# Mutating a minibinder against a DUF4085 family protein

The starting design is an 88-residue minibinder that rests its strands against helices of its target, a DUF4085 family protein from Viridibacillus, while its first helix meets the target's loops.

Target sequence: MKYFTKQWFEENQLSNYLFFLVTMVDWEEEKAYYREYGIDLEQERKMELQRDREKLLRFLPEEFHPFVLDGSIIAGSPNDNLRNLAKIWLEHFDALSNEKFERCAADFISAKSKLPKAVNDLFVDSFHDAIIQTIERNADHTCTIKLNLENTYHENDMLIITFTGVSEFTSTASVGNGSWWLYEEVSIVEGGFRLNVLFDSPLAEFTIVAKDVVIESKQ

Starting design: GYRIEEKVKRVKLFGKDKVISIVRVTFITEDGKRPTLIISHRGRIPPKKLKRVEKIAEEFAETGDPERAIEDLRELFRSGWARIALNV

Backbone model:
Amino acid sequence: MKYFTKQWFEENQLSNYLFFLVTMVDWEEEKAYYREYGIDLEQERKMELQRDREKLLRFLPEEFHPFVLDGSIIAGSPNDNLRNLAKIWLEHFDALSNEKFERCAADFISAKSKLPKAVNDLFVDSFHDAIIQTIERNADHTCTIKLNLENTYHENDMLIITFTGVSEFTSTASVGNGSWWLYEEVSIVEGGFRLNVLFDSPLAEFTIVAKDVVIESKQ
Amino acid sequence: GYRIEEKVKRVKLFGKDKVISIVRVTFITEDGKRPTLIISHRGRIPPKKLKRVEKIAEEFAETGDPERAIEDLRELFRSGWARIALNV
């Protein structure tokens, strides 16, 4: 992966935590809203913090650590210092992430004239949130992936992709039934293309190098 | 039965308009309890995901199993930049 690395994804998950912290304008009003529906927001946030404590301490800059350790991070609105720290970090991370998305898109656009038509057509839209149903490597140097698209913006509920002329197939962890497609990168190589995918469940950087694809869609 | 409500909250961050989608699922059980789940999603929720929420709620209406429905909703929004809170 050139842009959507495992490291970037872990920081990106953290950015979501801080996003909800910063956008919580009034802690007392937020608690009152949830209480209206029988939900104890403070208890929910404490359980969330307990679950995520190690991750927060690992990836947040040191200046956040006192708020993680004393638990005050669950209620951002009463603490202007915490909110300002989070806003500064988020603005910087948001800018870096937007640059990655823009460069990835530009790389794909610049490669389109050299990619097979089927490859270009396949990756016009991201497969974000697709789930692998099956993945099979065949003796004829093909690899067939059946994707469940029910969680995506795609019109079809299922897609079968057969990669042909496969010359590389590697992953940093297992990829199979239930693997969650997060982000992809497509690039030109001599004689074909490289697809890099960041999967979750488990978190894995996957690579396939192939000559072309054959696509089957089912509704 | 069940009730699903979606509300869109607009916030300004870094000089840009940002969207938070809030989805509230209230399950209506025969014992008069109303298990409620609130999903706060960064950005708009894809229409297909909202249809999945409806399917999960319909399955609850048939089975009466709120724990199963809650688990399915947690899974559906696992990667979708969501915070989920519940009263069960």

All structures and binding effects here are computed, not measured. Each variant is made from the best design so far, the incumbent, and its mutations carry forward only if it takes that place.

## L13E

Binder L13, on the first strand, lies against target F19. Which direction does predicted affinity move with L13E?

Downward. The glutamate still touches F19 but sits near target D94, so charge repulsion and a poorer hydrophobic match are likely causes.

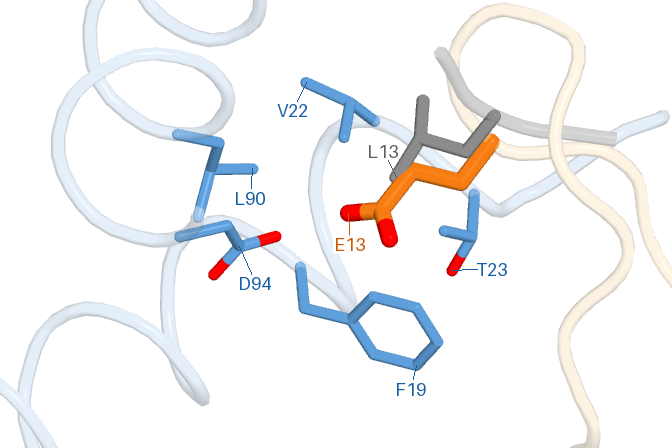
L13E (old side chain gray, new orange) with target F19, L90 and D94 in blue. In every panel, a dashed line is a polar contact in that particular model; the discussion ignores those that don't recur across predictions.

## L86P

Binder L86, on the fourth strand, grazes target I39 and E44. Would the L86P variant be expected to bind less well than the incumbent?

Yes, less well. Proline rests against E44, but contacts elsewhere disappear, including binder R24's hydrogen bond to target Y33. Its constrained backbone may distort the strand.

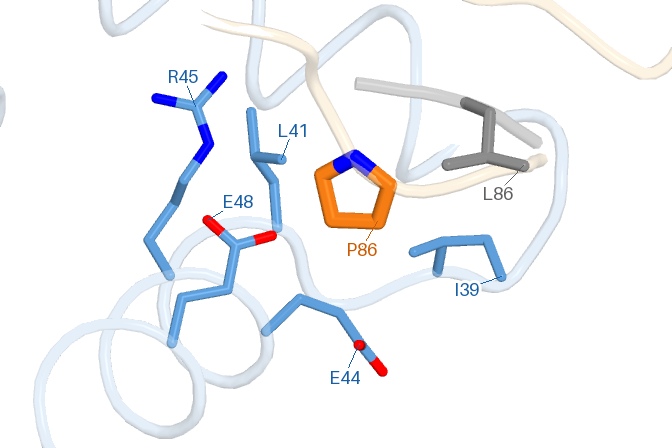
L86P with target I39, L41 and E44.

## R83K

Binder R83, on the fourth strand, touches target F20 and the like-charged R45. Is the R83K variant a stronger predicted binder than the incumbent?

No, equivalent. Lysine keeps both neighbors and forms a salt bridge with target E48, perhaps offset by binder S79 losing its hydrogen bond to target D129.

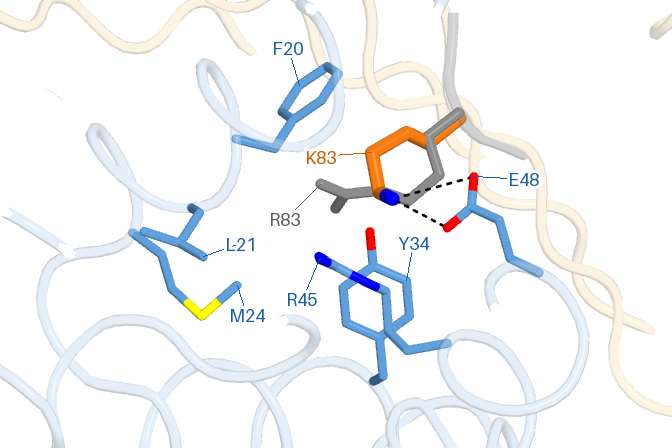
R83K with target F20, R45 and E48.

## P46N+K49G+R78M+S79G

Binder P46 touches target Y153, binder K49 and S79 both engage target D129, and binder R78 meets target W180 and S201. Which way does predicted affinity move when all four mutate?

Sharply downward. The variant cannot be reliably placed on the target. Removing both partners of D129 may contribute, but no mutation can be singled out.

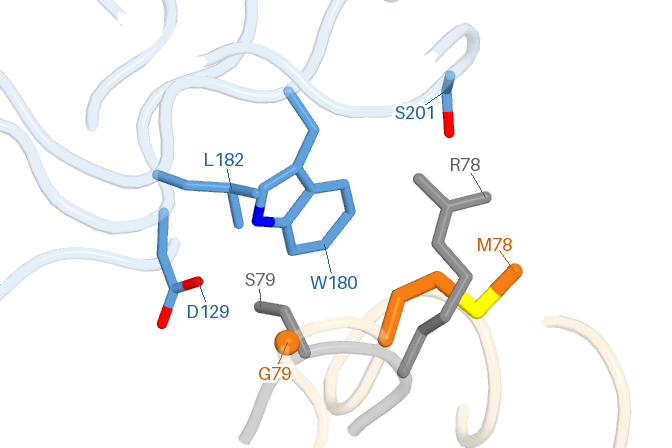
R78M and S79G, overlaid on the earlier design's pose, with target D129, W180 and S201.

## L50I

Binder L50, in the first helix, makes no lasting target contact. Would the L50I variant be expected to bind less well than the incumbent?

No, it would bind better, and it becomes the incumbent. Isoleucine also stays off the target, while binder S40 gains contact with target F20 and binder R83 pairs with target E48. The effect is presumably indirect, perhaps through altered internal packing.

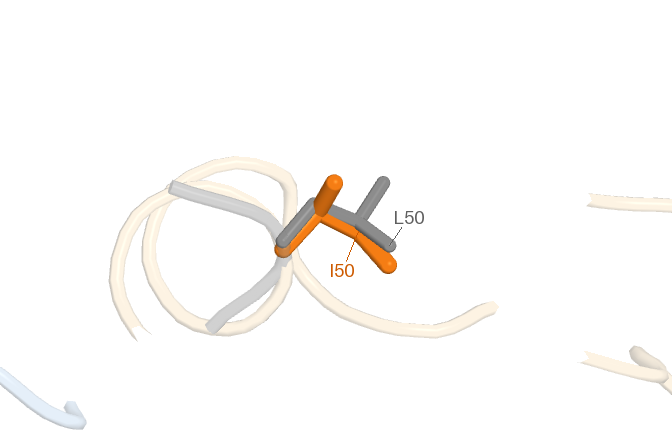
L50I, with no target residue near enough to draw.

## I20Q

Binder I20, on the second strand, presses against target F19. Is the I20Q variant a stronger predicted binder than the incumbent?

No, weaker. Glutamine leaves F19 and only brushes target F20 and T23. A polar amide probably suits this aromatic patch less than a branched hydrocarbon does.

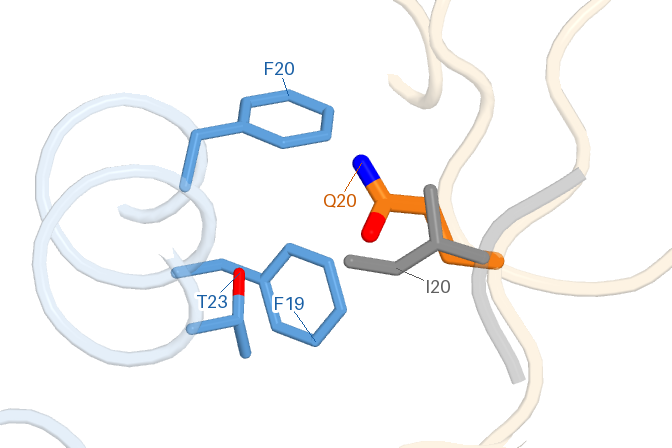
I20Q with target F19, F20 and T23.

## F14M+R42E+R78L+I84V

Binder F14 lies against target K87, L90 and E91. Binder R42 hydrogen-bonds to target S15 and N16, binder R78 meets target Q13, W180 and S201, and binder I84 skims target E44. Where does predicted affinity go with these mutations?

Far downward. No dependable binding arrangement emerges. Reversing the charge at binder position 42 is one plausible cause, though the individual effects cannot be separated.

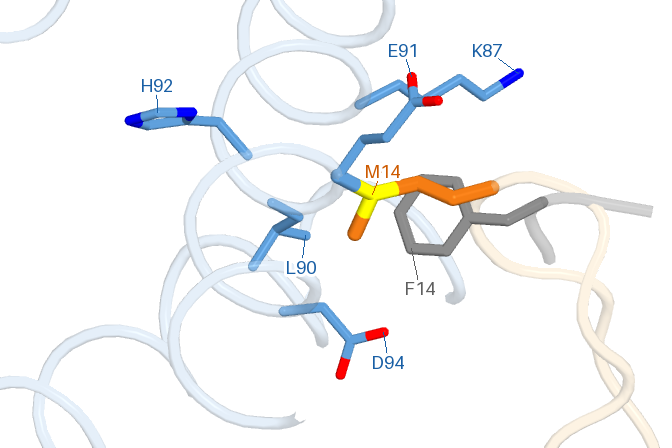
F14M with target K87, L90 and E91.

## S40A

Binder S40, on the third strand, touches target F20 and hydrogen-bonds to target Y34. Would the S40A variant be expected to bind less well than the incumbent?

No, about as well. Alanine keeps the F20 contact without the hydrogen bond, suggesting that the hydroxyl adds little.

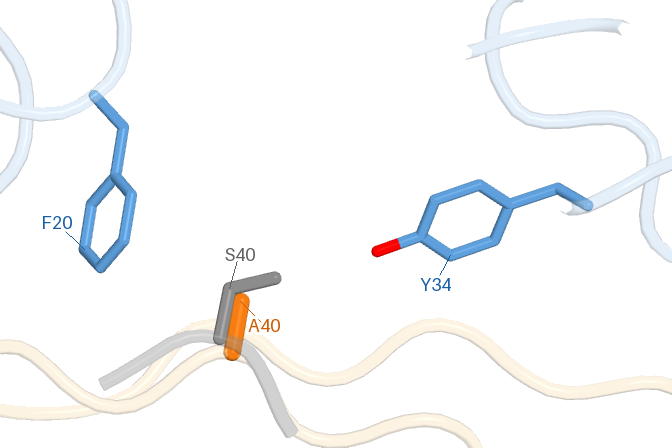
S40A with target F20 and Y34.

## R42F

Binder R42, on the third strand, lies against target F19 while bonding to target S15 and N16. Is the R42F variant a stronger predicted binder than the incumbent?

No, much weaker. The ring still meets F19 but cannot make those hydrogen bonds. Arginine's polar tip seems important, and a new salt bridge from binder K16 to target D94 does not compensate.

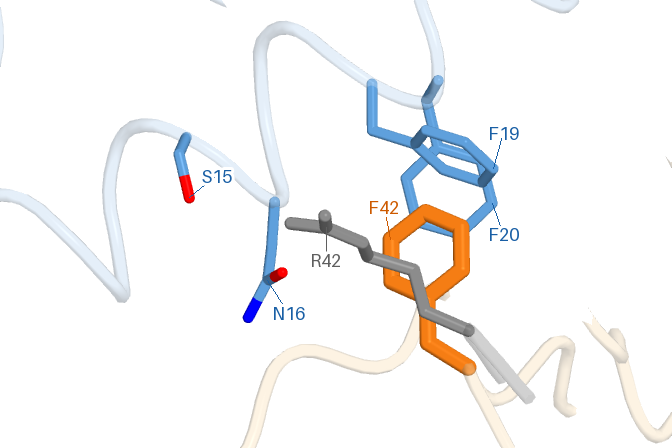
R42F with target S15, N16 and F19.

## K55E

Binder K55, in the first helix, has no steady partner on the target. Which direction does predicted affinity move with K55E?

Nowhere; it stays put. Glutamate finds no partner either, which probably explains why the charge reversal is tolerated.

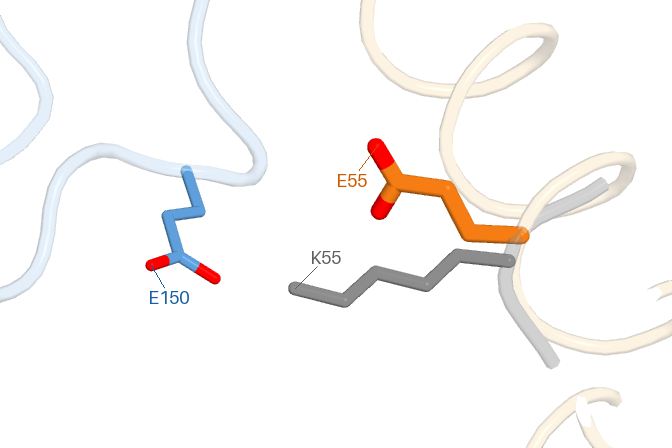
K55E with target E150.

## I20S

Binder I20 offers a hydrophobic surface to target F19. Would the I20S variant be expected to bind less well than the incumbent?

Yes, far less well. Serine scarcely reaches target F19 and F20, and binder L13 and S40 lose their respective contacts with target V22 and F20. Together with I20Q, this suggests that the position needs nonpolar bulk.

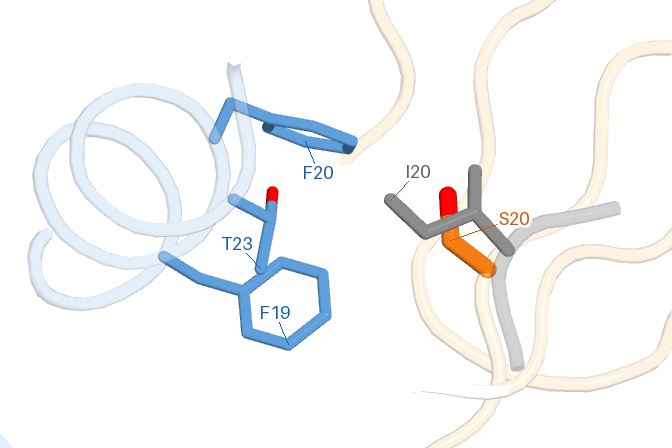
I20S with target F19, F20 and T23.

## R24V

Binder R24, on the second strand, hydrogen-bonds to target Y33 and Y37 and leans on the latter. Is the R24V variant a stronger predicted binder than the incumbent?

Yes, stronger, so R24V joins L50I in the incumbent. Valine gives up both bonds but stays against Y37, which now hydrogen-bonds to binder E5. A compact, strand-favoring residue may support the ring at less cost than a flexible arginine.

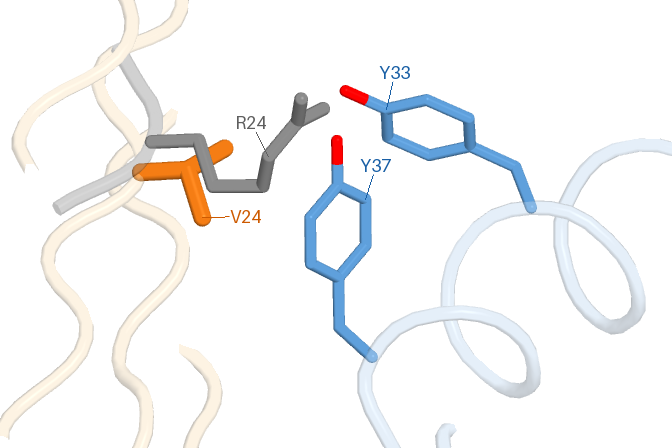
R24V with target Y33 and Y37.

## T36W+S79Y+R83D+N87F

Binder T36 and N87 both contact target Y37, binder S79 bonds to target D129, and binder R83 pairs with target E48. Which way does predicted affinity move when all four mutate?

Steeply downward. Tryptophan loses steady target contact, and phenylalanine touches target I39 and E44 but forfeits the bond to Y37's backbone. Aspartate pairs with target R45 yet sits near the like-charged E48. These changes may together outweigh tyrosine's new contacts with target F9, W180, L182 and D200.

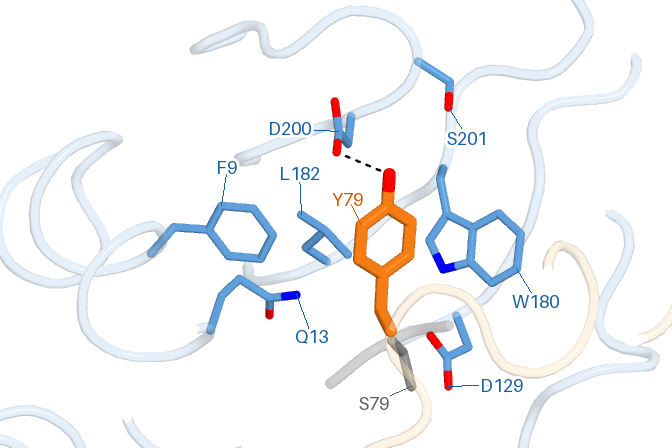
S79Y with target F9, W180, L182 and D200.

## P46Q

Binder P46, in the loop before the first helix, rests on target Y153. Would the P46Q variant be expected to bind less well than the incumbent?

No, about as well. Glutamine rests on Y153 too, so this contact apparently does not require proline.

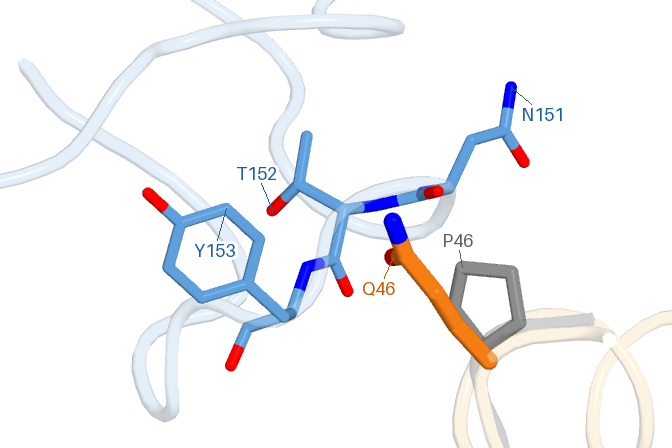
P46Q with target N151, T152 and Y153.

## R44E+R52N+A69F+W81Q

Binder R52 forms a salt bridge with target E150 and a hydrogen bond with target N151. Binder R44 grazes target Y153, binder W81 skims target N16, F20, H128 and Y183, and binder A69, in the second helix, has no steady target contact. Is this variant a stronger predicted binder than the incumbent?

Yes, stronger, and all four mutations are kept. Binder N52 hydrogen-bonds to N151 and the backbone of E150, while the other three new residues touch the target lightly at most. Nearby, binder P46 and K49 gain contacts with target T152 and N151, respectively. A closer fit to this target loop may explain the gain, but no single mutation can be credited.

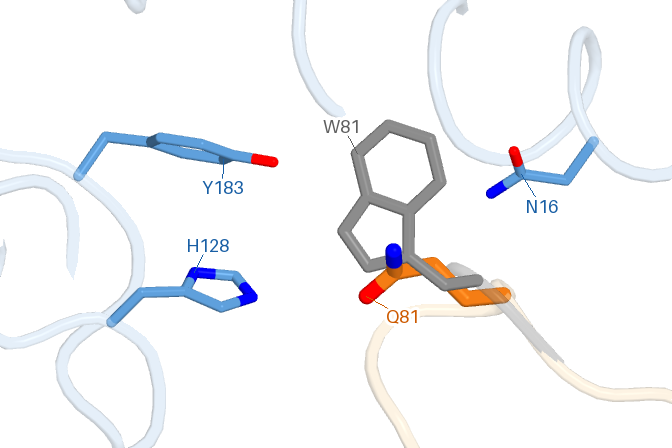
W81Q with target N16, H128 and Y183.

## L50I+R24V+R44E+R52N+A69F+W81Q

The best design overall carries these six mutations. It is predicted to bind far better than the start, with a confidently modelled interface.

Final design: GYRIEEKVKRVKLFGKDKVISIVVVTFITEDGKRPTLIISHRGEIPPKKIKNVEKIAEEFAETGDPERFIEDLRELFRSGQARIALNV

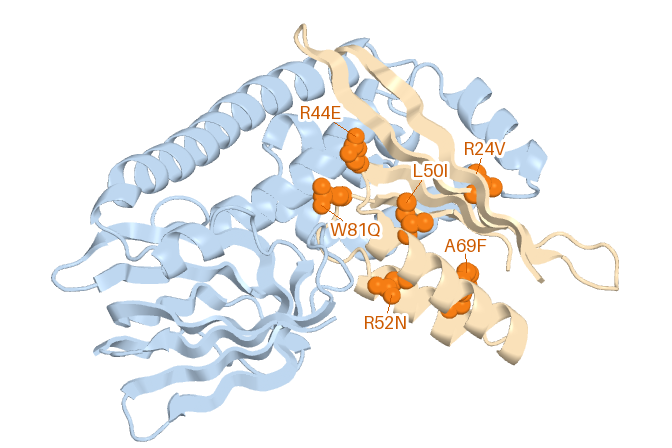
The final complex, with the target pale blue, the binder pale orange and mutated side chains as orange spheres.

The predictions favor hydrophobic side chains at binder positions 13 and 20 against target F19, and arginine at binder position 42 to reach target S15, N16 and D94. They prefer valine to arginine at binder position 24, beside target Y37, and isoleucine to leucine at binder position 50. The binder tolerates alanine at 40, glutamine at 46, glutamate at 55 and lysine at 83.

The modelled interface also uses binder F14 and I38 for packing, binder K48 and K49 for salt bridges to target D157 and D129, binder R78 against target W180, and binder N52 and N87 for hydrogen bonds to the target's backbone, although none of these is varied alone.

The predictions disfavor a binder with negative charge at position 13, polar residues at 20, an aromatic ring replacing arginine at 42, or proline at 86. They also argue against replacing several established polar contacts at once.